Biochemist: What surface of the target does the binder cover?

Structural biologist: A patch of strands and neighbouring loops, mixing charged and hydrophobic side chains, on a phage head-tail adaptor from Staphylococcaceae, or possibly one domain of it. Every structure and outcome here is computed, and none has been confirmed by experiment.

Biochemist: The target sequence is: MAYHFNSRIEIIKEVEGDDDFLPGGGGTVDKTIAKPWADVRTIKGSEYADLGTTVNEYPIRFIIRYREGIENAHFVKYGKRKYNIKSVTNDNGRNQTLTIFAISKFM

The starting nanobody, numbered sequentially rather than by an antibody scheme, is: QVQLVESGGGLVQVGGSLRLSCVVSGSISGLGAMGWYRQAPGKRREMVADIFDDGSTEYAGSVKGRFTISRDNAKKTSYLQMNNVKPEDTGVYYCRLDGSGSYWGQGTQVTVSS

Predicted complex (target, then binder):
Amino acid sequence: MAYHFNSRIEIIKEVEGDDDFLPGGGGTVDKTIAKPWADVRTIKGSEYADLGTTVNEYPIRFIIRYREGIENAHFVKYGKRKYNIKSVTNDNGRNQTLTIFAISKFM
Amino acid sequence: QVQLVESGGGLVQVGGSLRLSCVVSGSISGLGAMGWYRQAPGKRREMVADIFDDGSTEYAGSVKGRFTISRDNAKKTSYLQMNNVKPEDTGVYYCRLDGSGSYWGQGTQVTVSS
Repeated sequence: MAYHFNSRIEIIKEVEGDDDFLPGGGGTVDKTIAKPWADVRTIKGSEYADLGTTVNEYPIRFIIRYREGIENAHFVKYGKRKYNIKSVTNDNGRNQTLTIFAISKFM
Repeated sequence: QVQLVESGGGLVQVGGSLRLSCVVSGSISGLGAMGWYRQAPGKRREMVADIFDDGSTEYAGSVKGRFTISRDNAKKTSYLQMNNVKPEDTGVYYCRLDGSGSYWGQGTQVTVSS
């Protein structure tokens, strides 16, 4: 059960294109809001049914040190992929670690 | 209520140095990215520097090598050290915080005189 926080991940927020990042508005851009170290856990086949994912979705868990400001509307960038966050769980409720469950639809 | 207060702005000669500070006050239970942005008259606000919770930094190309961002998490403060300033560095400098929300300071004026 020991955690190994040895992988760098980026927490991404999409911001409006009419913001400081894009002139003229319209689209969205990604802004990195944090770069925590994570323990990256792959999802085994037996867990897919419990998670409600389909065979075309690539679920993953990121475990990081506790922090606030990470929401389901955010994304995780890891391994040249962008994962949609589906849940953020305060493990055991003691503000020690967060488990981020995320899904990518592309390999 | 979270507030960001910038200080350290003012007049500075071309080639001179200036240090800006941004203090975060109010109830916030985590600091994410802290940054500095600037806006010159008639231009859009642009990123100058970001510092992340792991200590890594990013800079706009126009300030790289001249400006340095740092942070002191115990004091909830970020700093922007501006060295070798140029006339194009003139503008209002805003600090930004990404934490449990996204916040802007009120801005501090930096004017580079020739």

Structural biologist: That nanobody has no reliably predicted position on the target. Each mutant is compared with the parent, meaning the best design so far.

Biochemist: Is it correct that Ala33Val, in the binder's CDR1, is predicted to outperform the parent?

Structural biologist: Incorrect; it underperforms. Valine adds branched bulk, but neither version docks convincingly, so no contact explains the loss.

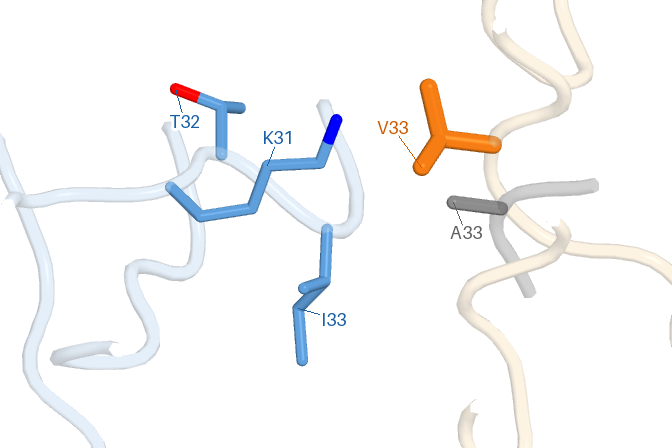
Ala33Val near target Lys31, Thr32 and Ile33, with the old side chain gray, the new one orange and target residues blue. The close-ups each come from a single predicted structure, whose polar contacts are dashed; the description keeps to bonds found in a majority of the models.

Biochemist: Is the mutant with Ser29Asp in CDR1 and Ser100Ala in CDR3 predicted to bind worse?

Structural biologist: Yes, worse. One swap adds negative charge and the other removes a hydroxyl. Placement stays uncertain, and their effects cannot be separated.

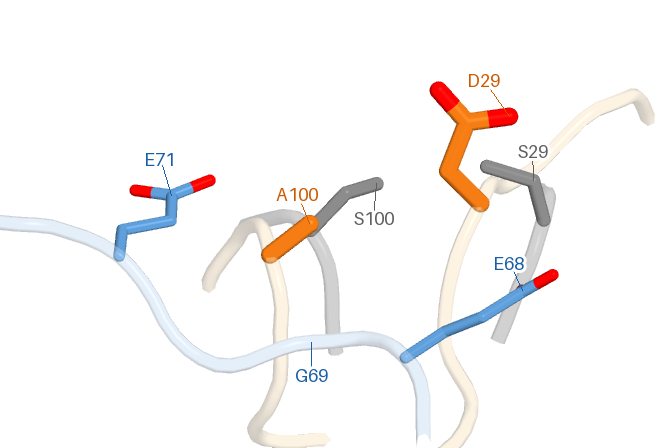
Ser29Asp and Ser100Ala near target Glu68, Gly69 and Glu71, with the old binder laid onto the new pose.

Biochemist: True or false: Ala33Tyr with Asp53Gly, in CDR2, strengthens predicted binding.

Structural biologist: False; it weakens. CDR1 gains an aromatic ring while CDR2 loses a charge and gains backbone freedom, yet no dependable interface appears.

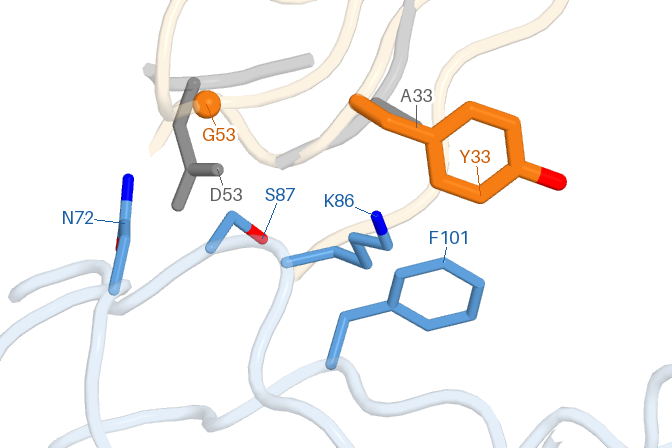
Ala33Tyr and Asp53Gly near target Asn72, Lys86, Ser87 and Phe101, with the old binder overlaid on the new pose.

Biochemist: Would Ala33Leu with Asp54Thr, also in CDR2, be expected to favor binding?

Structural biologist: It would disfavor it. The loops become more hydrophobic and less acidic, but the docking is too uncertain to blame either swap.

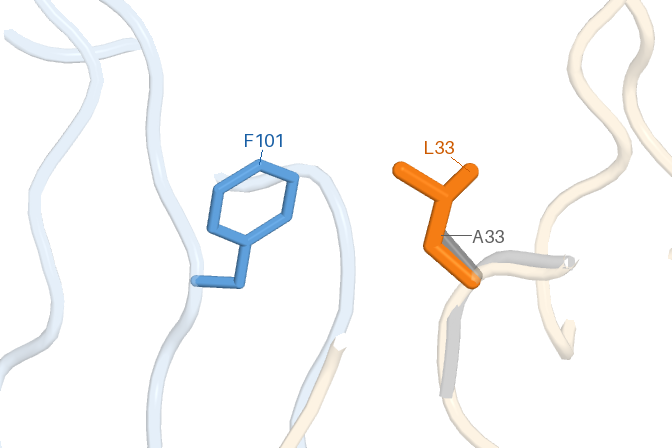
Ala33Leu near target Phe101, with the old binder overlaid on the new pose.

Biochemist: Up, down or flat: what does Phe52His in CDR2 do to predicted binding?

Structural biologist: Down. The ring becomes smaller and more polar, with no trustworthy contacts before or after.

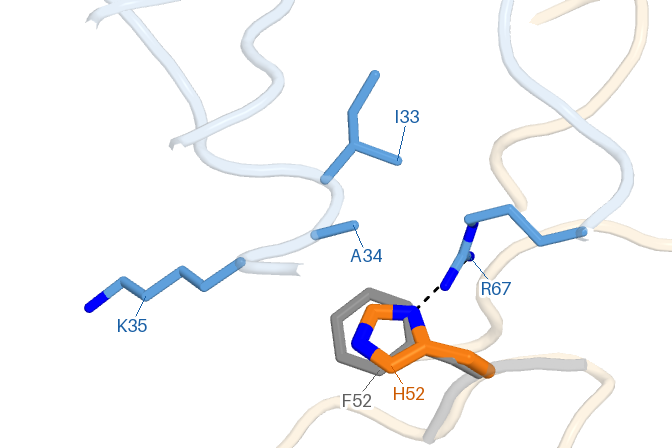
Phe52His near target Ile33, Ala34, Lys35 and Arg67.

Biochemist: Does Asp50Trp in CDR2 beat the parent in the predictions?

Structural biologist: No, it falls short. A large aromatic replaces a small acid, and the binder still finds no definite site.

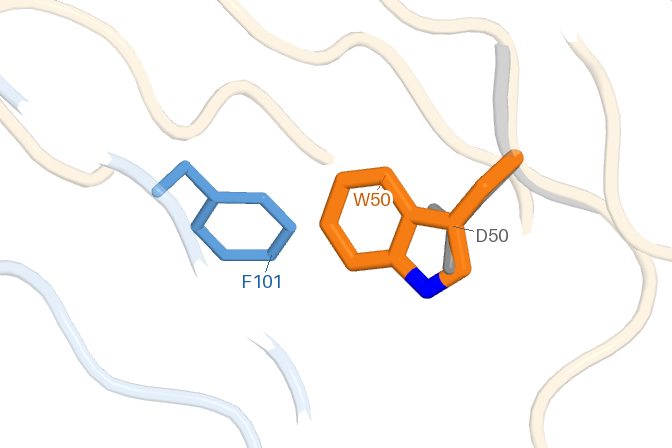
Asp50Trp near target Phe101, with the old binder overlaid on the new pose.

Biochemist: Is Ala33Pro modelled as a worse binder?

Structural biologist: Yes. Proline restricts the backbone and removes its amide hydrogen. That could matter, though the unsettled pose cannot show it.

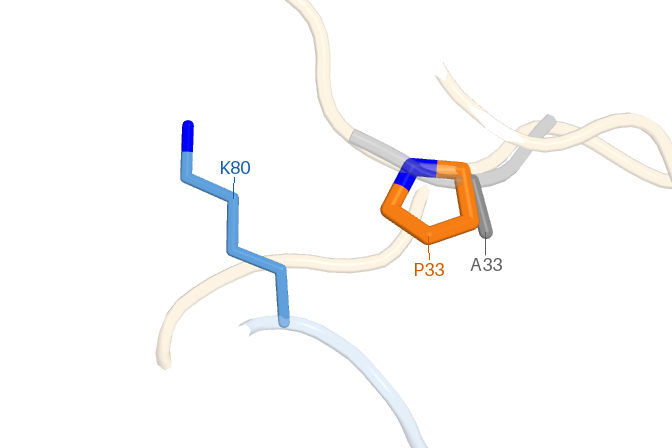
Ala33Pro near target Lys80, with the old binder overlaid on the new pose.

Biochemist: True or false: Asp53Ile with Ser56Arg, both in CDR2, strengthens computed binding.

Structural biologist: False; it gets weaker. Both swaps shift the loop toward positive charge, but there is no reliable interface to interpret.

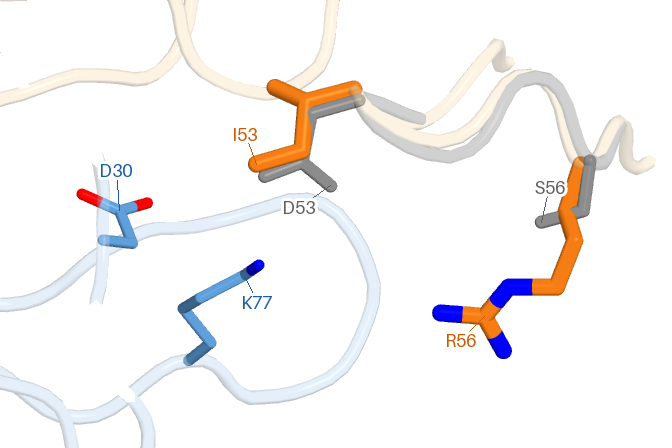
Asp53Ile and Ser56Arg near target Asp30 and Lys77, with the old binder overlaid on the new pose.

Biochemist: Would Asp53Ala with Asp98Thr, in CDR3, favor predicted binding?

Structural biologist: It would disfavor it. Two carboxylates go at once, and the binder's position remains unresolved.

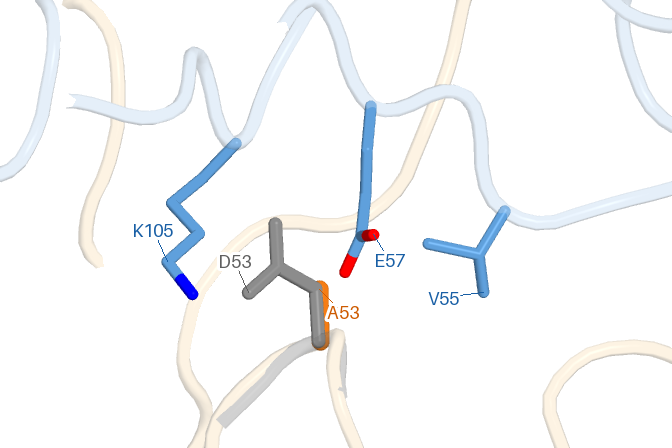
Asp53Ala near target Val55, Glu57 and Lys105, with the old binder overlaid on the new pose.

Biochemist: Up, down or flat for Asp53Tyr?

Structural biologist: Down, as predicted, and again without a credible pose. This swap stands alone, so at least against tyrosine, the small acid is preferred here.

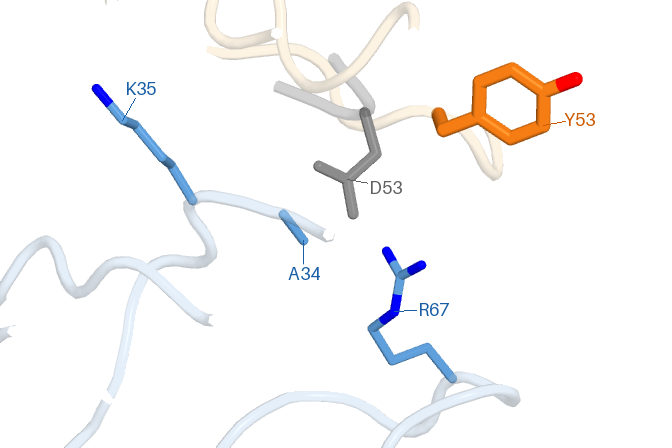
Asp53Tyr near target Ala34, Lys35 and Arg67.

Biochemist: Is Ser29Glu expected to outperform the parent?

Structural biologist: No, it underperforms. Both mutants with an acid at this CDR1 position fare worse, which hints that negative charge is unwelcome, though neither docks well enough to tell.

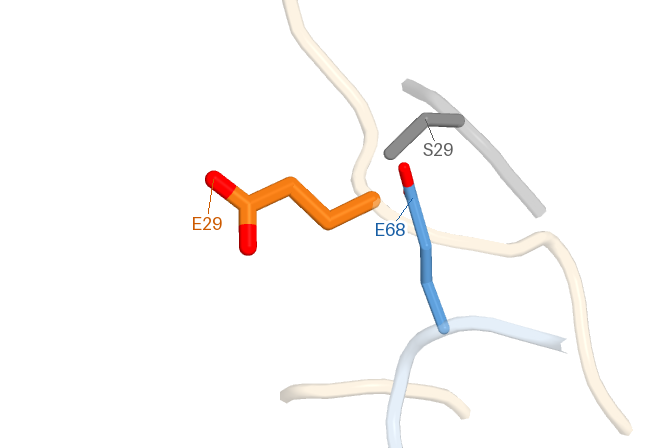
Ser29Glu near target Glu68.

Biochemist: Is Phe52Glu predicted to bind worse?

Structural biologist: Yes. A hydrophobic ring gives way to a flexible acid, and no firm contacts emerge to explain the drop.

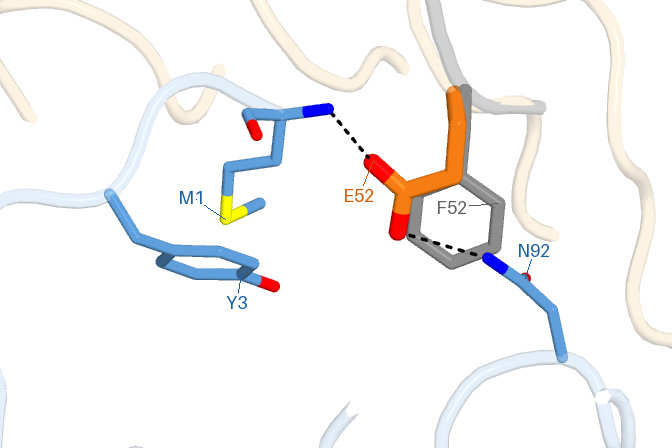
Phe52Glu near target Met1, Tyr3 and Asn92, with the old binder overlaid on the new pose.

Biochemist: True or false: Phe52Met strengthens modelled binding.

Structural biologist: False; it weakens, with placement still in doubt. Histidine, glutamate and methionine all trail phenylalanine, suggesting that this position needs both hydrophobicity and a flat ring. The starting design remains the parent.

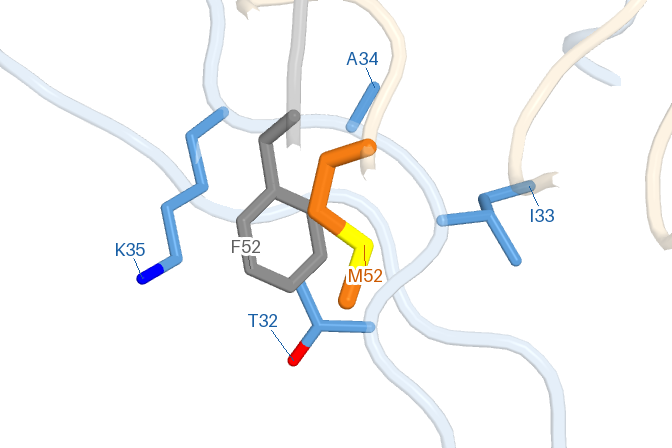
Phe52Met near target Thr32, Ile33, Ala34 and Lys35.

Biochemist: Would Ser102Thr in CDR3 favor predicted binding?

Structural biologist: It would. The binder now takes a definable pose, with Thr102 hydrogen bonding to target Lys13. Threonine keeps the hydroxyl and adds a methyl, which might steady the loop, although one bond hardly explains the whole change. This mutant becomes the parent.

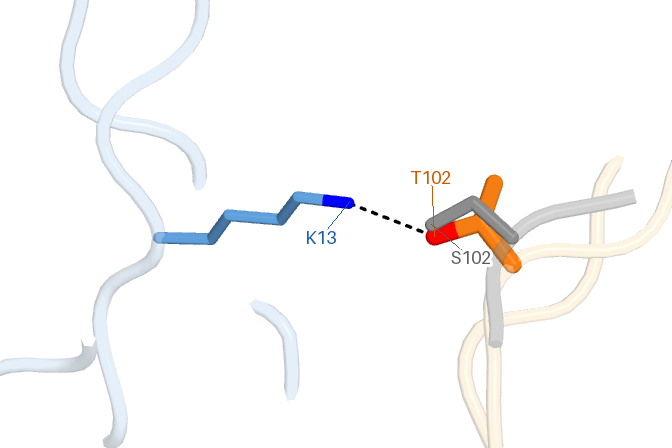
Ser102Thr near target Lys13.

Biochemist: Up, down or flat in the predictions for Gly32Leu in CDR1?

Structural biologist: Up. Glycine only grazes target Ile33, Ala34 and Arg67, whereas leucine packs against Ile33, Arg67 and Gly69. The binder shifts, and its Phe52 also settles against target Ile33.

There are costs. The backbone hydrogen bond between binder Ala33 and target Ile33 goes, and binder Asp53 loses both its packing on target Ala34 and its hydrogen bond to the Lys35 backbone. The new nonpolar packing presumably outweighs those losses. Leu32 joins Thr102 in the parent.

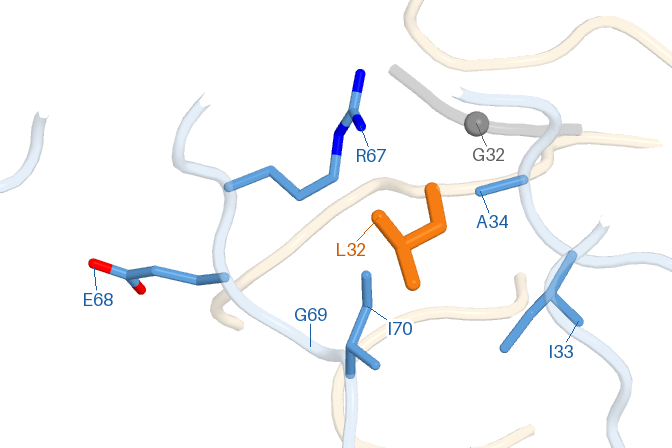
Gly32Leu near target Ile33, Ala34, Arg67, Glu68, Gly69 and Ile70.

Biochemist: Does Ser100Ala alone outperform this parent in predicted binding?

Structural biologist: No, they are on par. Serine just brushes target Glu71, and alanine brushes Gly69 and Glu71. The hydroxyl seems to contribute little at this fringe of the interface. The parent keeps Ser100.

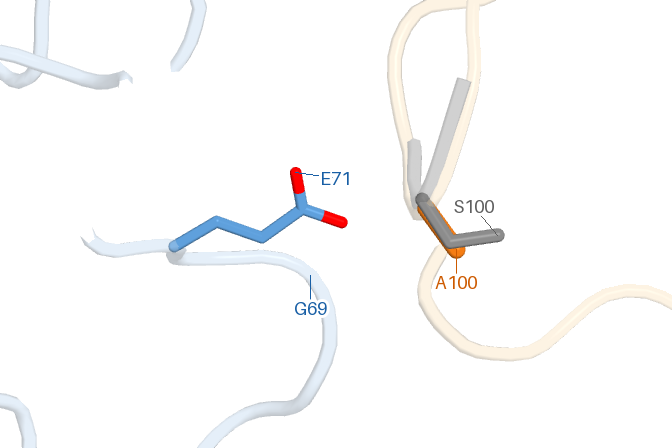
Ser100Ala near target Gly69 and Glu71.

Biochemist: Is the mutant with Thr57Ala in CDR2 and Thr102Ser in CDR3 expected to bind worse?

Structural biologist: No, better. Position 57 makes no consistent target contact with either side chain. Thr102 only skims target Lys13 in this parent, while the restored serine hydrogen bonds to it. Binder Ala33 regains its backbone bond to target Ile33, and binder Asp98 packs against target Lys31, although binder Arg96 comes close to the similarly charged target Lys13.

Neither swap can take the credit alone. Since threonine helps at 102 in the earlier setting, the better hydroxyl-bearing residue may depend on the rest of the binder. Both swaps are carried forward.

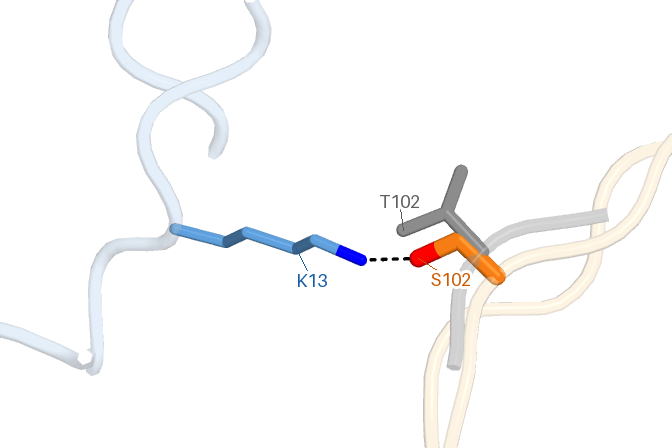
Thr102Ser near target Lys13.

Biochemist: True or false: Leu32Val strengthens predicted binding.

Structural biologist: False; it becomes far weaker. In this parent, leucine packs against target Ile33, Ala34, Arg67 and Gly69, while valine makes only glancing contact with Ile33. Binder Ala33 loses its backbone bond, and binder Arg96 leaves target Lys31. A new salt bridge from binder Arg45 to target Asp20 does not compensate, nor does Arg96 moving away from target Lys13.

Valine is shorter and branches next to the backbone, so it probably lacks the reach, as glycine does. The parent keeps leucine.

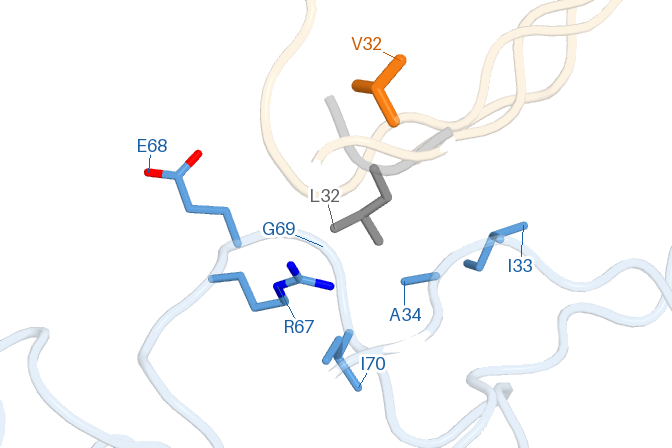
Leu32Val near target Ile33, Ala34, Arg67, Glu68, Gly69 and Ile70.

Biochemist: Which design is best overall?

Structural biologist: The one carrying Gly32Leu and Thr57Ala, with serine back at 102. Its predicted binding is far better than the start's, though the interface is modelled with only moderate confidence. Its sequence is: QVQLVESGGGLVQVGGSLRLSCVVSGSISGLLAMGWYRQAPGKRREMVADIFDDGSAEYAGSVKGRFTISRDNAKKTSYLQMNNVKPEDTGVYYCRLDGSGSYWGQGTQVTVSS

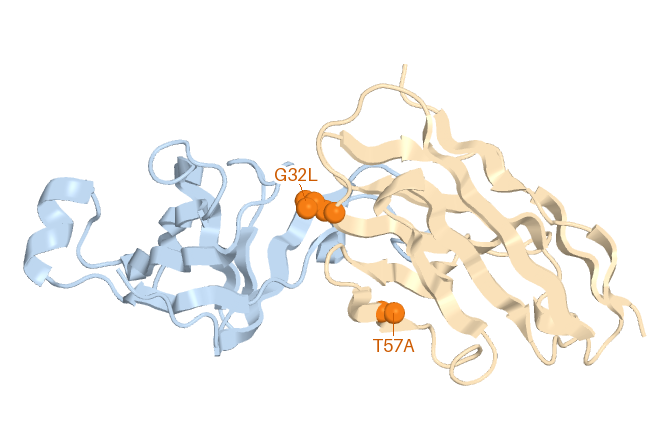
The whole final complex, with the target pale blue, the binder pale orange and side chains that differ from the start as orange spheres.

Biochemist: So what does this target want from a binder?

Structural biologist: The predictions favor hydrophobic packing around target Ile33. Binder position 32 needs leucine's reach, and Phe52 lays its ring along target Thr32 through Lys35. Between them, a small Ala33 packs on target Ile33 and bonds backbone to backbone. In the framework, binder Tyr37 packs on target Lys31 and Trp104 on target Phe21.

Around that core, the model pairs binder acids with target bases: Asp50 and Asp98 with Lys31, Asp53 with Arg67, Asp54 with Arg8, and Glu58 with Lys35. Binder hydroxyls add hydrogen bonds, from Ser29 to target Glu68, Ser56 to target Arg8 and Ser102 to target Lys13. Position 100 tolerates serine or alanine.

Above all, the predictions argue against shortening Leu32. They also discourage bulk or proline at 33, replacing Phe52, removing those acids, and placing an acid at 29, whose partner is itself acidic. Those warnings are softer, because they come from mutants with uncertain poses, several carrying paired swaps.